Q: What is the starting design, and how does it sit?
The target, an alphaproteobacterial dihydrofolate reductase: MALIRGFIASSLDGRVADAAGGVEWLAPFRKVDPGYGAFIDLVGTVVMGRSTYDQIPSLGMGWPYAGKRGFVVTSRRGDPVQRGVRFWREGLPALVERLRDLDDGDAWVVGGAGLLAAFADQGALDRLSLLIAPVLLGEGTPLFPERSGAPRGLVLRGAASLAMGVVRLDYELPPLKSGRALGRGGAGAASRPPSPPDGAQA
The binder, a nanobody: QVQLVESGGGLVQAGGSLRLSCAASGILLSKVETAWYRQDPGKQRALVARILKSGSTSYDDSVKGRFTISRDNAKNTVHLQMNSLKPEDTAVYYCNAYILFLFLDYWGQGTQVTVSS

The two are predicted to dock like this:
Amino acid sequence: MALIRGFIASSLDGRVADAAGGVEWLAPFRKVDPGYGAFIDLVGTVVMGRSTYDQIPSLGMGWPYAGKRGFVVTSRRGDPVQRGVRFWREGLPALVERLRDLDDGDAWVVGGAGLLAAFADQGALDRLSLLIAPVLLGEGTPLFPERSGAPRGLVLRGAASLAMGVVRLDYELPPLKSGRALGRGGAGAASRPPSPPDGAQA
Amino acid sequence: QVQLVESGGGLVQAGGSLRLSCAASGILLSKVETAWYRQDPGKQRALVARILKSGSTSYDDSVKGRFTISRDNAKNTVHLQMNSLKPEDTAVYYCNAYILFLFLDYWGQGTQVTVSS
């Protein structure tokens, strides 16, 4: 059964984007190896929101995740321009069921943060790899928006100090218990982890 | 199919100049950060010059005042003008394009610059 994973960077105060919605504050940490190579090797399927997807054609690019299936969560009409990508309009529970049936690797929820939070709220986010940059933003898009409900416990799977004061945390999110689900996901956020280390792609 | 292809390297006497070019296909350089890196044998690639999608530039201290990075959006190329070359500038130079929100980092094959005294 495929795991559903997040891989994302935040400031120390838990923001994934600054007040302008940008991620330029991560640029100084580009040289830090976040462990992306090992992470992406686990992934057979990439899941993203429509606004994240739409940026790819705007860069003049084809599908950058060659050999990996793509799902784009959207209510808007249209078809993807890339092969191996499907627009998903049937809701998250049905998508989670589809992802769990895959046997060719795990699923990565690229972002935004609203989509990541929605997966977590449904008990459908199994692992979160979080890169904490040594920056206080003060404002901006939270990684997880405020929700009513009881606190939810997580299991730490790993922690590492990286270069330039960046910390990587790897959490497991245990399955939700009946009648004990935390609040639903909502607010969107940029999900832009630091650069992978030196390596040619394409 | 992103490709970056460097050109303009070669052998030059100390005090001379070279202009490196990087032609991109399958990506719009105006939309991403691009950079020139150098690599000495047995070492990791080191940043030489960087141009952000905004057009803002930055340079390693060893090349400030001598090298200029620029981008031609119409031709989808990035350039490194290398003036007052020194033997210490001898290295393989790589073009790099980086897409932060996708974790994608693209490199050319490199071009050799050799500065003889």
């Amino acid at each position: 059964m495929a795991l559903i994973r997040g891989f994302i960077a935040s400031s120390l105060d838990g923001r994934v984007a600054d007040a302008a919605g940008g991620v330029e504050w991560l640029a100084p940490f580009r040289k830090v190896d976040p462990g992306y190579g090992a992470f992406i090797d686990l992934v057979g399927t990439v899941v993203m929101g429509r606004s994240t997807y739409d940026q790819i054609p705007s860069l003049g690019m084809g599908w950058p995740y060659a050999g990996k299936r793509g799902f784009v969560v959207t209510s808007r009409r249209g078809d993807p321009v890339q092969r191996g990508v499907r627009f998903w309009r049937e809701g998250l529970p049905a998508l989670v069921e589809r992802l769990r049936d895959l046997d060719d690797g795990d699923a990565w929820v690229v972002g935004g943060a609203g989509l990541l939070a929605a997966f977590a709220d449904q008990g459908a986010l199994d692992r979160l790899s979080l890169l904490i940059a040594p920056v206080l933003l003060g404002e901006g898009t939270p990684l997880f928006p405020e929700r009513s409900g009881a606190p939810r416990g997580l299991v730490l799977r790993g922690a590492a100090s990286l270069a330039m004061g960046v910390v990587r945390l790897d959490y497991e999110l245990p399955p939700l218990k009946s009648g004990r689900a935390l609040g639903r996901g909502g607010a969107g956020a940029a999900s832009r982890p630091p650069s992978p280390p030196d390596g040619a792609q394409a | 199919q992103v490709q970056l292809v460097e050109s303009g390297g070669g052998l030059v006497q100390a005090g001379g100049s070279l202009r490196l070019s990087c032609a991109a296909s399958g990506i719009l350089l105006s939309k991403v950060e691009t950079a020139w890196y150098r690599q000495d044998p047995g070492k990791q690639r080191a940043l030489v010059a960087r141009i952000l999608k905004s057009g803002s530039t930055s340079y390693d201290d060893s090349v400030k005042g001598r090298f200029t990075i620029s981008r031609d959006n119409a031709k989808n190329t990035v350039h490194l003008q290398m003036n007052s070359l020194k033997p210490e500038d001898t290295a393989v130079y790589y073009c790099n394009a980086y897409i932060l929100f996708l974790f994608l980092d693209y490199w050319g094959q490199g071009t050799q610059v050799t500065v003889s005294s």

A: With each chain numbered sequentially, the binder's CDR3 supplies most contacts, reaching target F7, Y36, Y65 and W108. CDR1 lies against target L59 to M61, while binder E33 and D105 form salt bridges with target R30. All structures and outcomes here are computed, with each mutation's effect inferred from a predicted interface rather than measured.

Q: Binder F101 in CDR3 rests on target Q55 and L59. What does F101->R do?

A: It is predicted to be neutral and is not kept. The arginine hydrogen-bonds to the target's G21 backbone and meets its V23, perhaps offsetting lost hydrophobic packing.

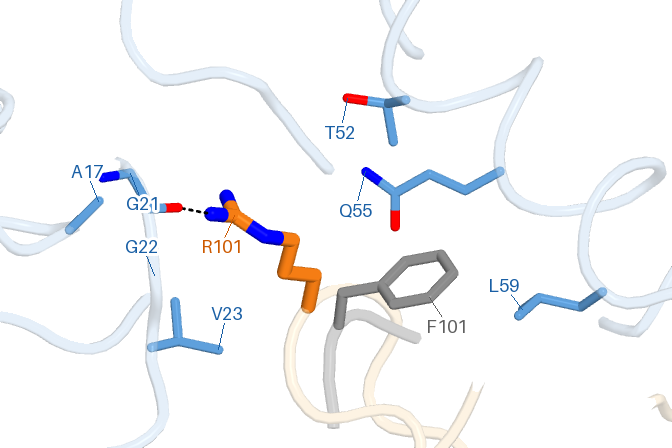
F101->R near target G21, V23, Q55 and L59, with the old side chain gray, the new one orange and target residues blue. Dashes in these pictures mark polar contacts in a single prediction; the text counts only contacts that most of the models share.

Q: And I99->V/F103->H/Y106->D in CDR3? I99 touches target L59 and M61, F103 touches F7, Y36 and W108, and Y106 touches M61.

A: The mutant ranks worse. The pose shifts, and although H103 keeps its aromatic neighbours, V99 and D106 both lose target M61. Reduced hydrophobic contact may be responsible, but no single mutation can be blamed.

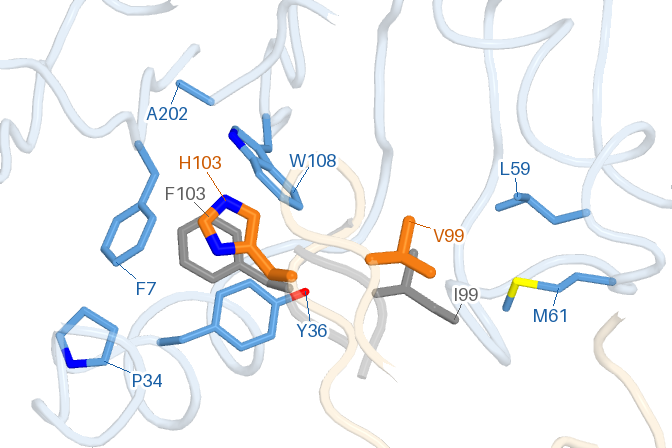
F103->H and I99->V near target F7, Y36, L59, M61 and W108.

Q: L104, also in CDR3, leans on target P64. What about L104->A?

A: The predicted effect is negative, and the binder's placement becomes uncertain. Alanine may be too short to brace the loop against the proline.

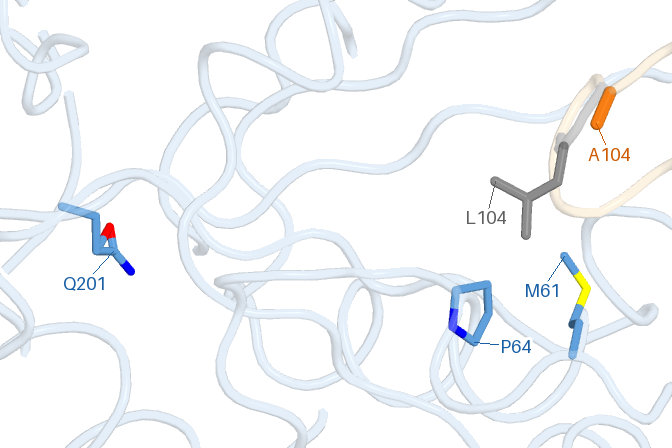
L104->A near target M61 and P64.

Q: How does F103->W fare among target F7, Y36 and W108?

A: The modelled interaction gets stronger, and this becomes the working design. Tryptophan keeps those partners and adds target P34, so its larger ring probably fills this aromatic pocket more fully.

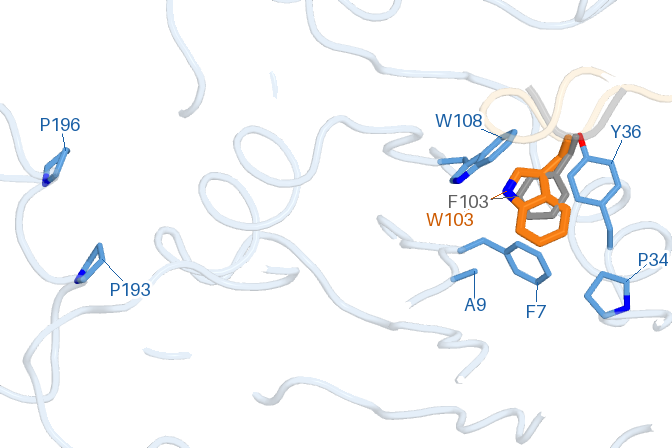
F103->W near target F7, P34, Y36 and W108.

Q: Binder F101 now touches only target Q55. What does F101->R do alongside W103?

A: It is predicted to be strongly deleterious, and no reliable pose emerges. The same mutation was neutral before, so its effect apparently depends on the rest of the loop.

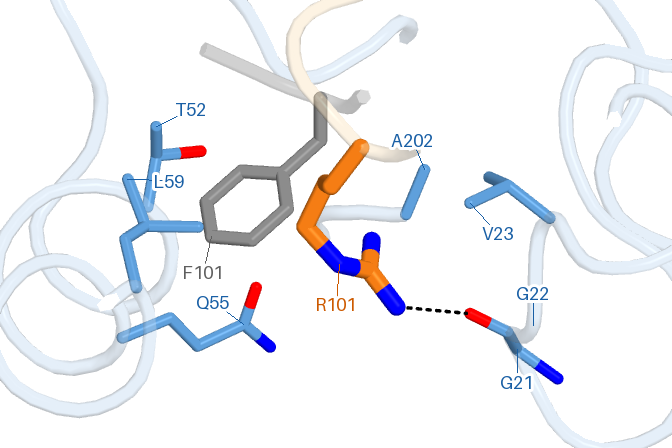
F101->R near target G21, V23, Q55 and L59.

Q: L102 in CDR3 contacts target I56 and Y65, with a backbone hydrogen bond to the latter. What about L102->H?

A: It ranks worse. Histidine keeps those contacts, reaches target M48 and T52, and adds hydrogen bonds to the target's Y65 and T52 backbone. These may not repay the cost of burying a polar ring among largely hydrophobic residues.

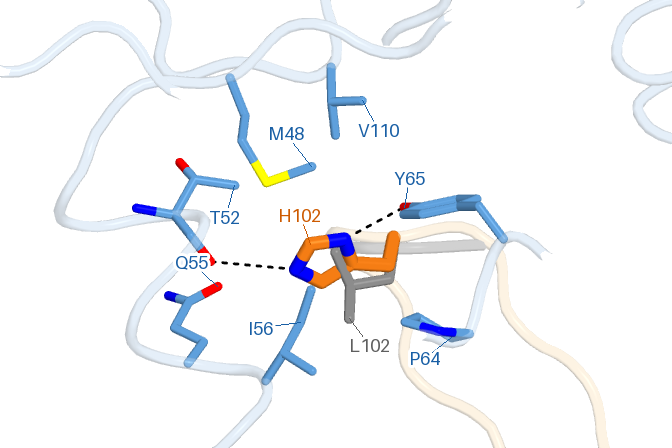
L102->H near target M48, T52, I56 and Y65.

Q: In CDR2, the backbone of K53 hydrogen-bonds to target E24. What follows from K53->P?

A: The predicted effect is negligible, so lysine stays. Proline has no amide hydrogen to donate and that bond disappears, as does one from binder R50 to the target's A27 backbone. Neither seems essential.

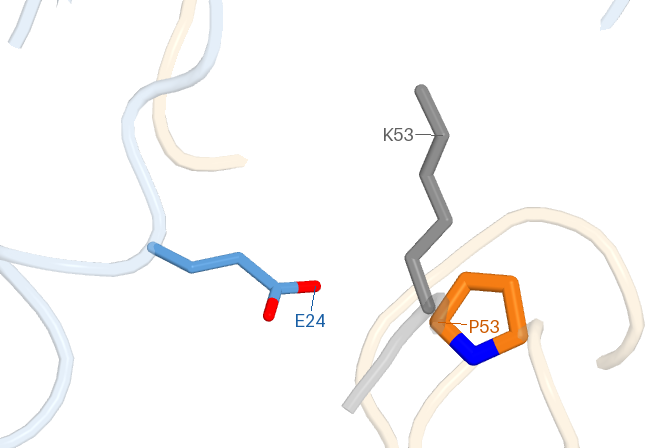
K53->P near target E24.

Q: And L100->Q, where the CDR3 leucine sits against target V23 and L26?

A: It is predicted to be beneficial and joins W103 in the working design. Glutamine keeps both partners and reaches the target's terminal A202. Binder V32, F101 and L102 gain packing, though D105 loses its salt bridge. The loop may settle better, but the contacts offer no clear cause.

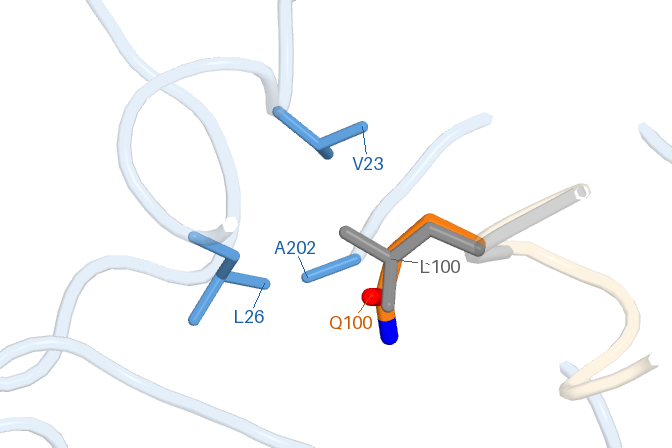
L100->Q near target V23, L26 and A202.

Q: What about K53->P/T57->I/F101->R? K53 bonds to target E24, T57 in CDR2 has no consistent partner, and F101 now lies against target T52, Q55, I56 and L59.

A: The modelled interaction strengthens, and all three mutations are carried forward. P53 only grazes target E24, I57 still has no partner, and R101 meets target V23 and bonds to the G21 backbone. Binder W103 gains a backbone hydrogen bond to target Y36, and D105 regains its salt bridge. Earlier, P53 alone was neutral and R101 neutral or strongly deleterious, so the gain may depend on the combination or on Q100.

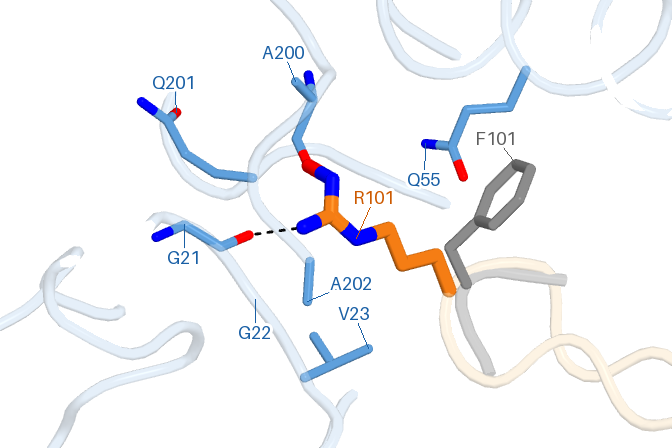
F101->R near target G21, V23 and Q55.

Q: T34 in CDR1 has no regular contact with the target. Does T34->V matter?

A: It ranks about level and is not adopted. The similarly sized valine also stays off the interface, and losing the hydrogen bond from binder N96 to target R30 has no evident cost.

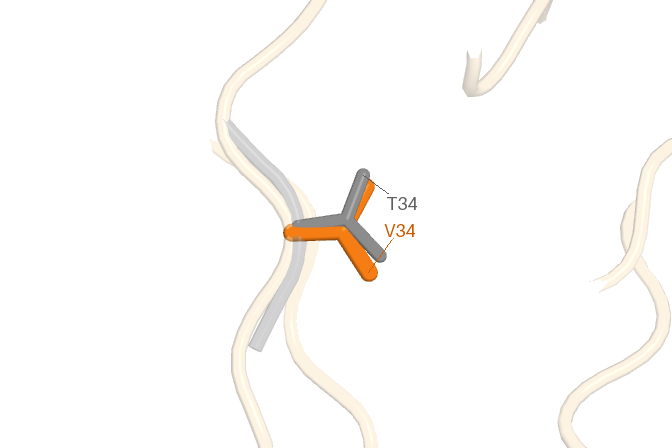
T34->V, with no target residue near enough to draw.

Q: L28 in CDR1 touches target L59, and their backbones share a hydrogen bond. What about L28->A?

A: The prediction is neutral, so leucine remains. Alanine preserves both interactions, suggesting that the backbone matters more here than the side chain.

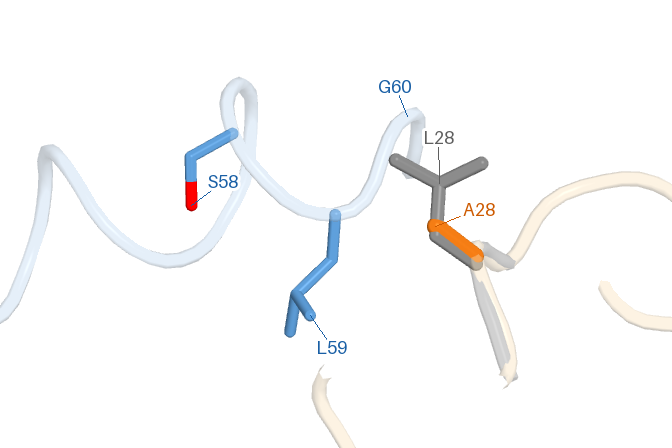
L28->A near target S58, L59 and G60.

Q: And G26->N/L28->F/L52->G? G26 in CDR1 skims target G60 and M61, L28 pairs with target L59, and L52 in CDR2 covers target E24 and A27.

A: The predicted effect is negative. N26 remains peripheral and F28 keeps the backbone bond while spreading over target S58 to G60, but G52 loses the leucine's packing. That loss is a plausible cause, though it is not isolated.

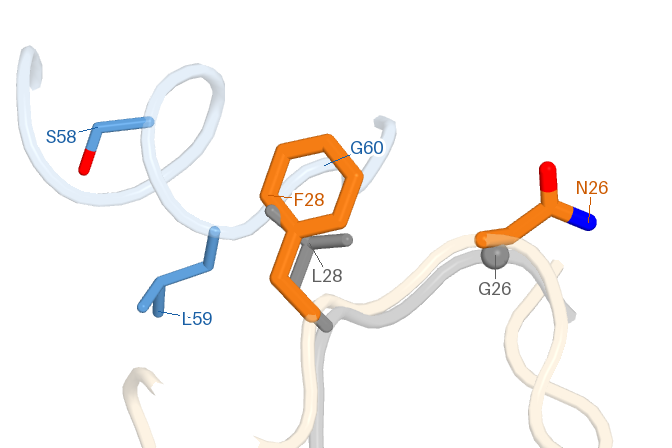
L28->F and G26->N near target S58, L59 and G60.

Q: R50 in CDR2 touches target A27, while in CDR3, N96 hydrogen-bonds to target R30 and Y106 rests on target M61. What does R50->K/N96->K/Y106->R do?

A: The modelled interaction gets much weaker. K50 bonds to the target's A27 backbone, but K96 hardly reaches R30, R106 leaves M61, and binder D105 loses its salt bridge. Positive charge near the target's arginine and the missing aromatic contact could both contribute.

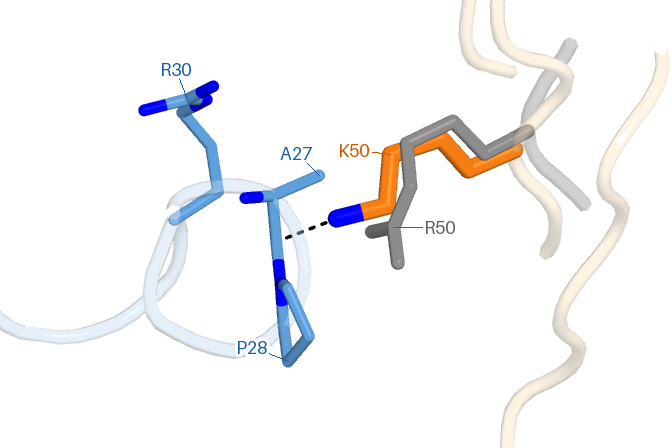
R50->K near target A27, P28 and R30.

Q: How about S54->D/Y98->H/I99->R? S54 in CDR2 hydrogen-bonds to target E24, Y98 lies against target R30, and I99 against target L59.

A: The mutant ranks far worse and has no dependable pose. Aspartate might repel the target's glutamate, and arginine might suit its leucine poorly, but the effects cannot be separated.

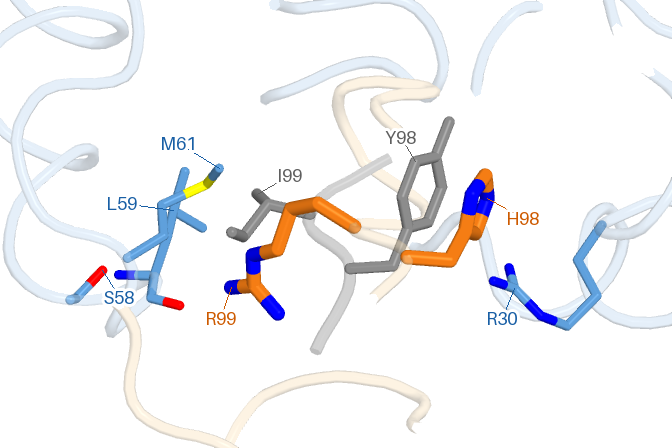
I99->R and Y98->H near target R30, L59 and M61.

Q: And S54->V/N96->Q/L104->W? S54 and N96 bond to target E24 and R30 respectively, and L104 now touches target P64 and Y65.

A: The predicted effect is strongly negative, leaving the new contacts uncertain. Valine lacks serine's hydroxyl, and tryptophan may crowd the loop. Since alanine at 104 also ranked worse, a medium size may fit best.

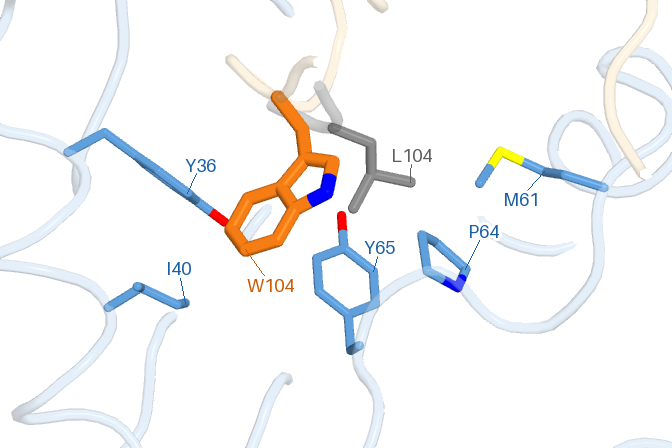
L104->W near target Y36, M61, P64 and Y65.

Q: What about G26->Q/L28->E/P53->A? G26 brushes target G60 and M61, L28 pairs with target L59, and P53 grazes target E24.

A: The ranking is essentially unchanged, and the working design stands. Q26 stays at the edge, E28 retains the backbone pairing, and A53 restores a backbone bond to target E24. These positions appear tolerant.

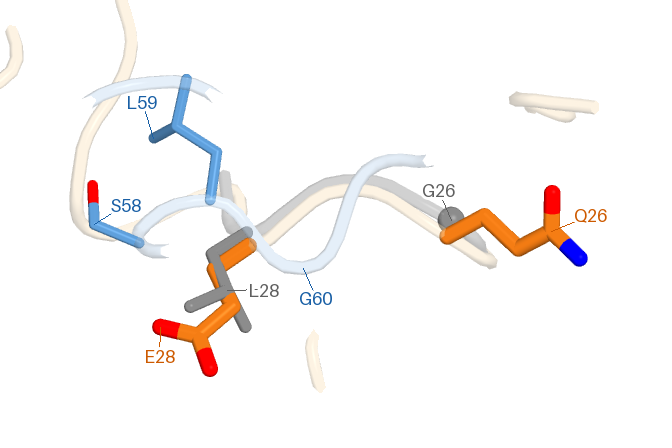
L28->E and G26->Q near target S58, L59 and G60.

Q: Which design is best overall?

A: The one carrying K53->P/T57->I/L100->Q/F101->R/F103->W, which ranks far better than the start and has a confidently predicted interface.
Its sequence: QVQLVESGGGLVQAGGSLRLSCAASGILLSKVETAWYRQDPGKQRALVARILPSGSISYDDSVKGRFTISRDNAKNTVHLQMNSLKPEDTAVYYCNAYIQRLWLDYWGQGTQVTVSS

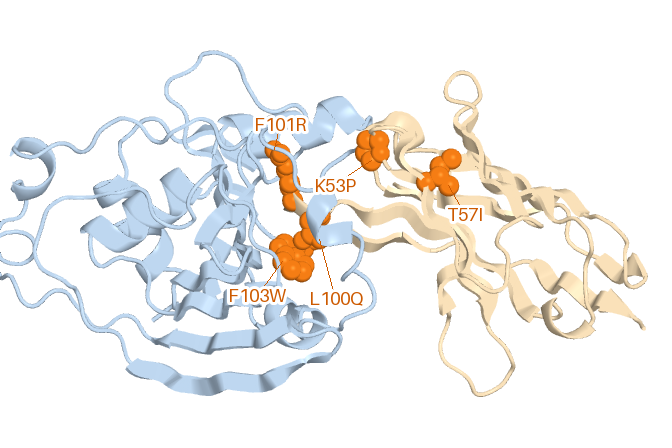
The final complex, with the target pale blue, the binder pale orange and side chains that differ from the start as orange spheres.

Q: What does this target want from a binder?

A: The predictions favor a CDR3 with a large aromatic at 103, where tryptophan sits among target F7, I8, A9, P34, Y36 and W108. Flanking it, they prefer leucine to histidine at 102, and leucine to alanine at 104 against target P64 and Y65. Glutamine suits 100, while arginine at 101 depends on its context.

Evidence from combined mutations more tentatively favors hydrophobic side chains at binder 52, 99 and 106, against target A27, L59 and M61 respectively, and serine at 54 for target E24. Target R30 is met by the binder's acidic E33 and D105 and by N96 and Y98, so added positive charge there looks unfavorable. Binder 28, 34 and 53 allow more freedom. The changes to avoid are those that strip hydrophobic packing from CDR3 or put like charges near target E24 and R30.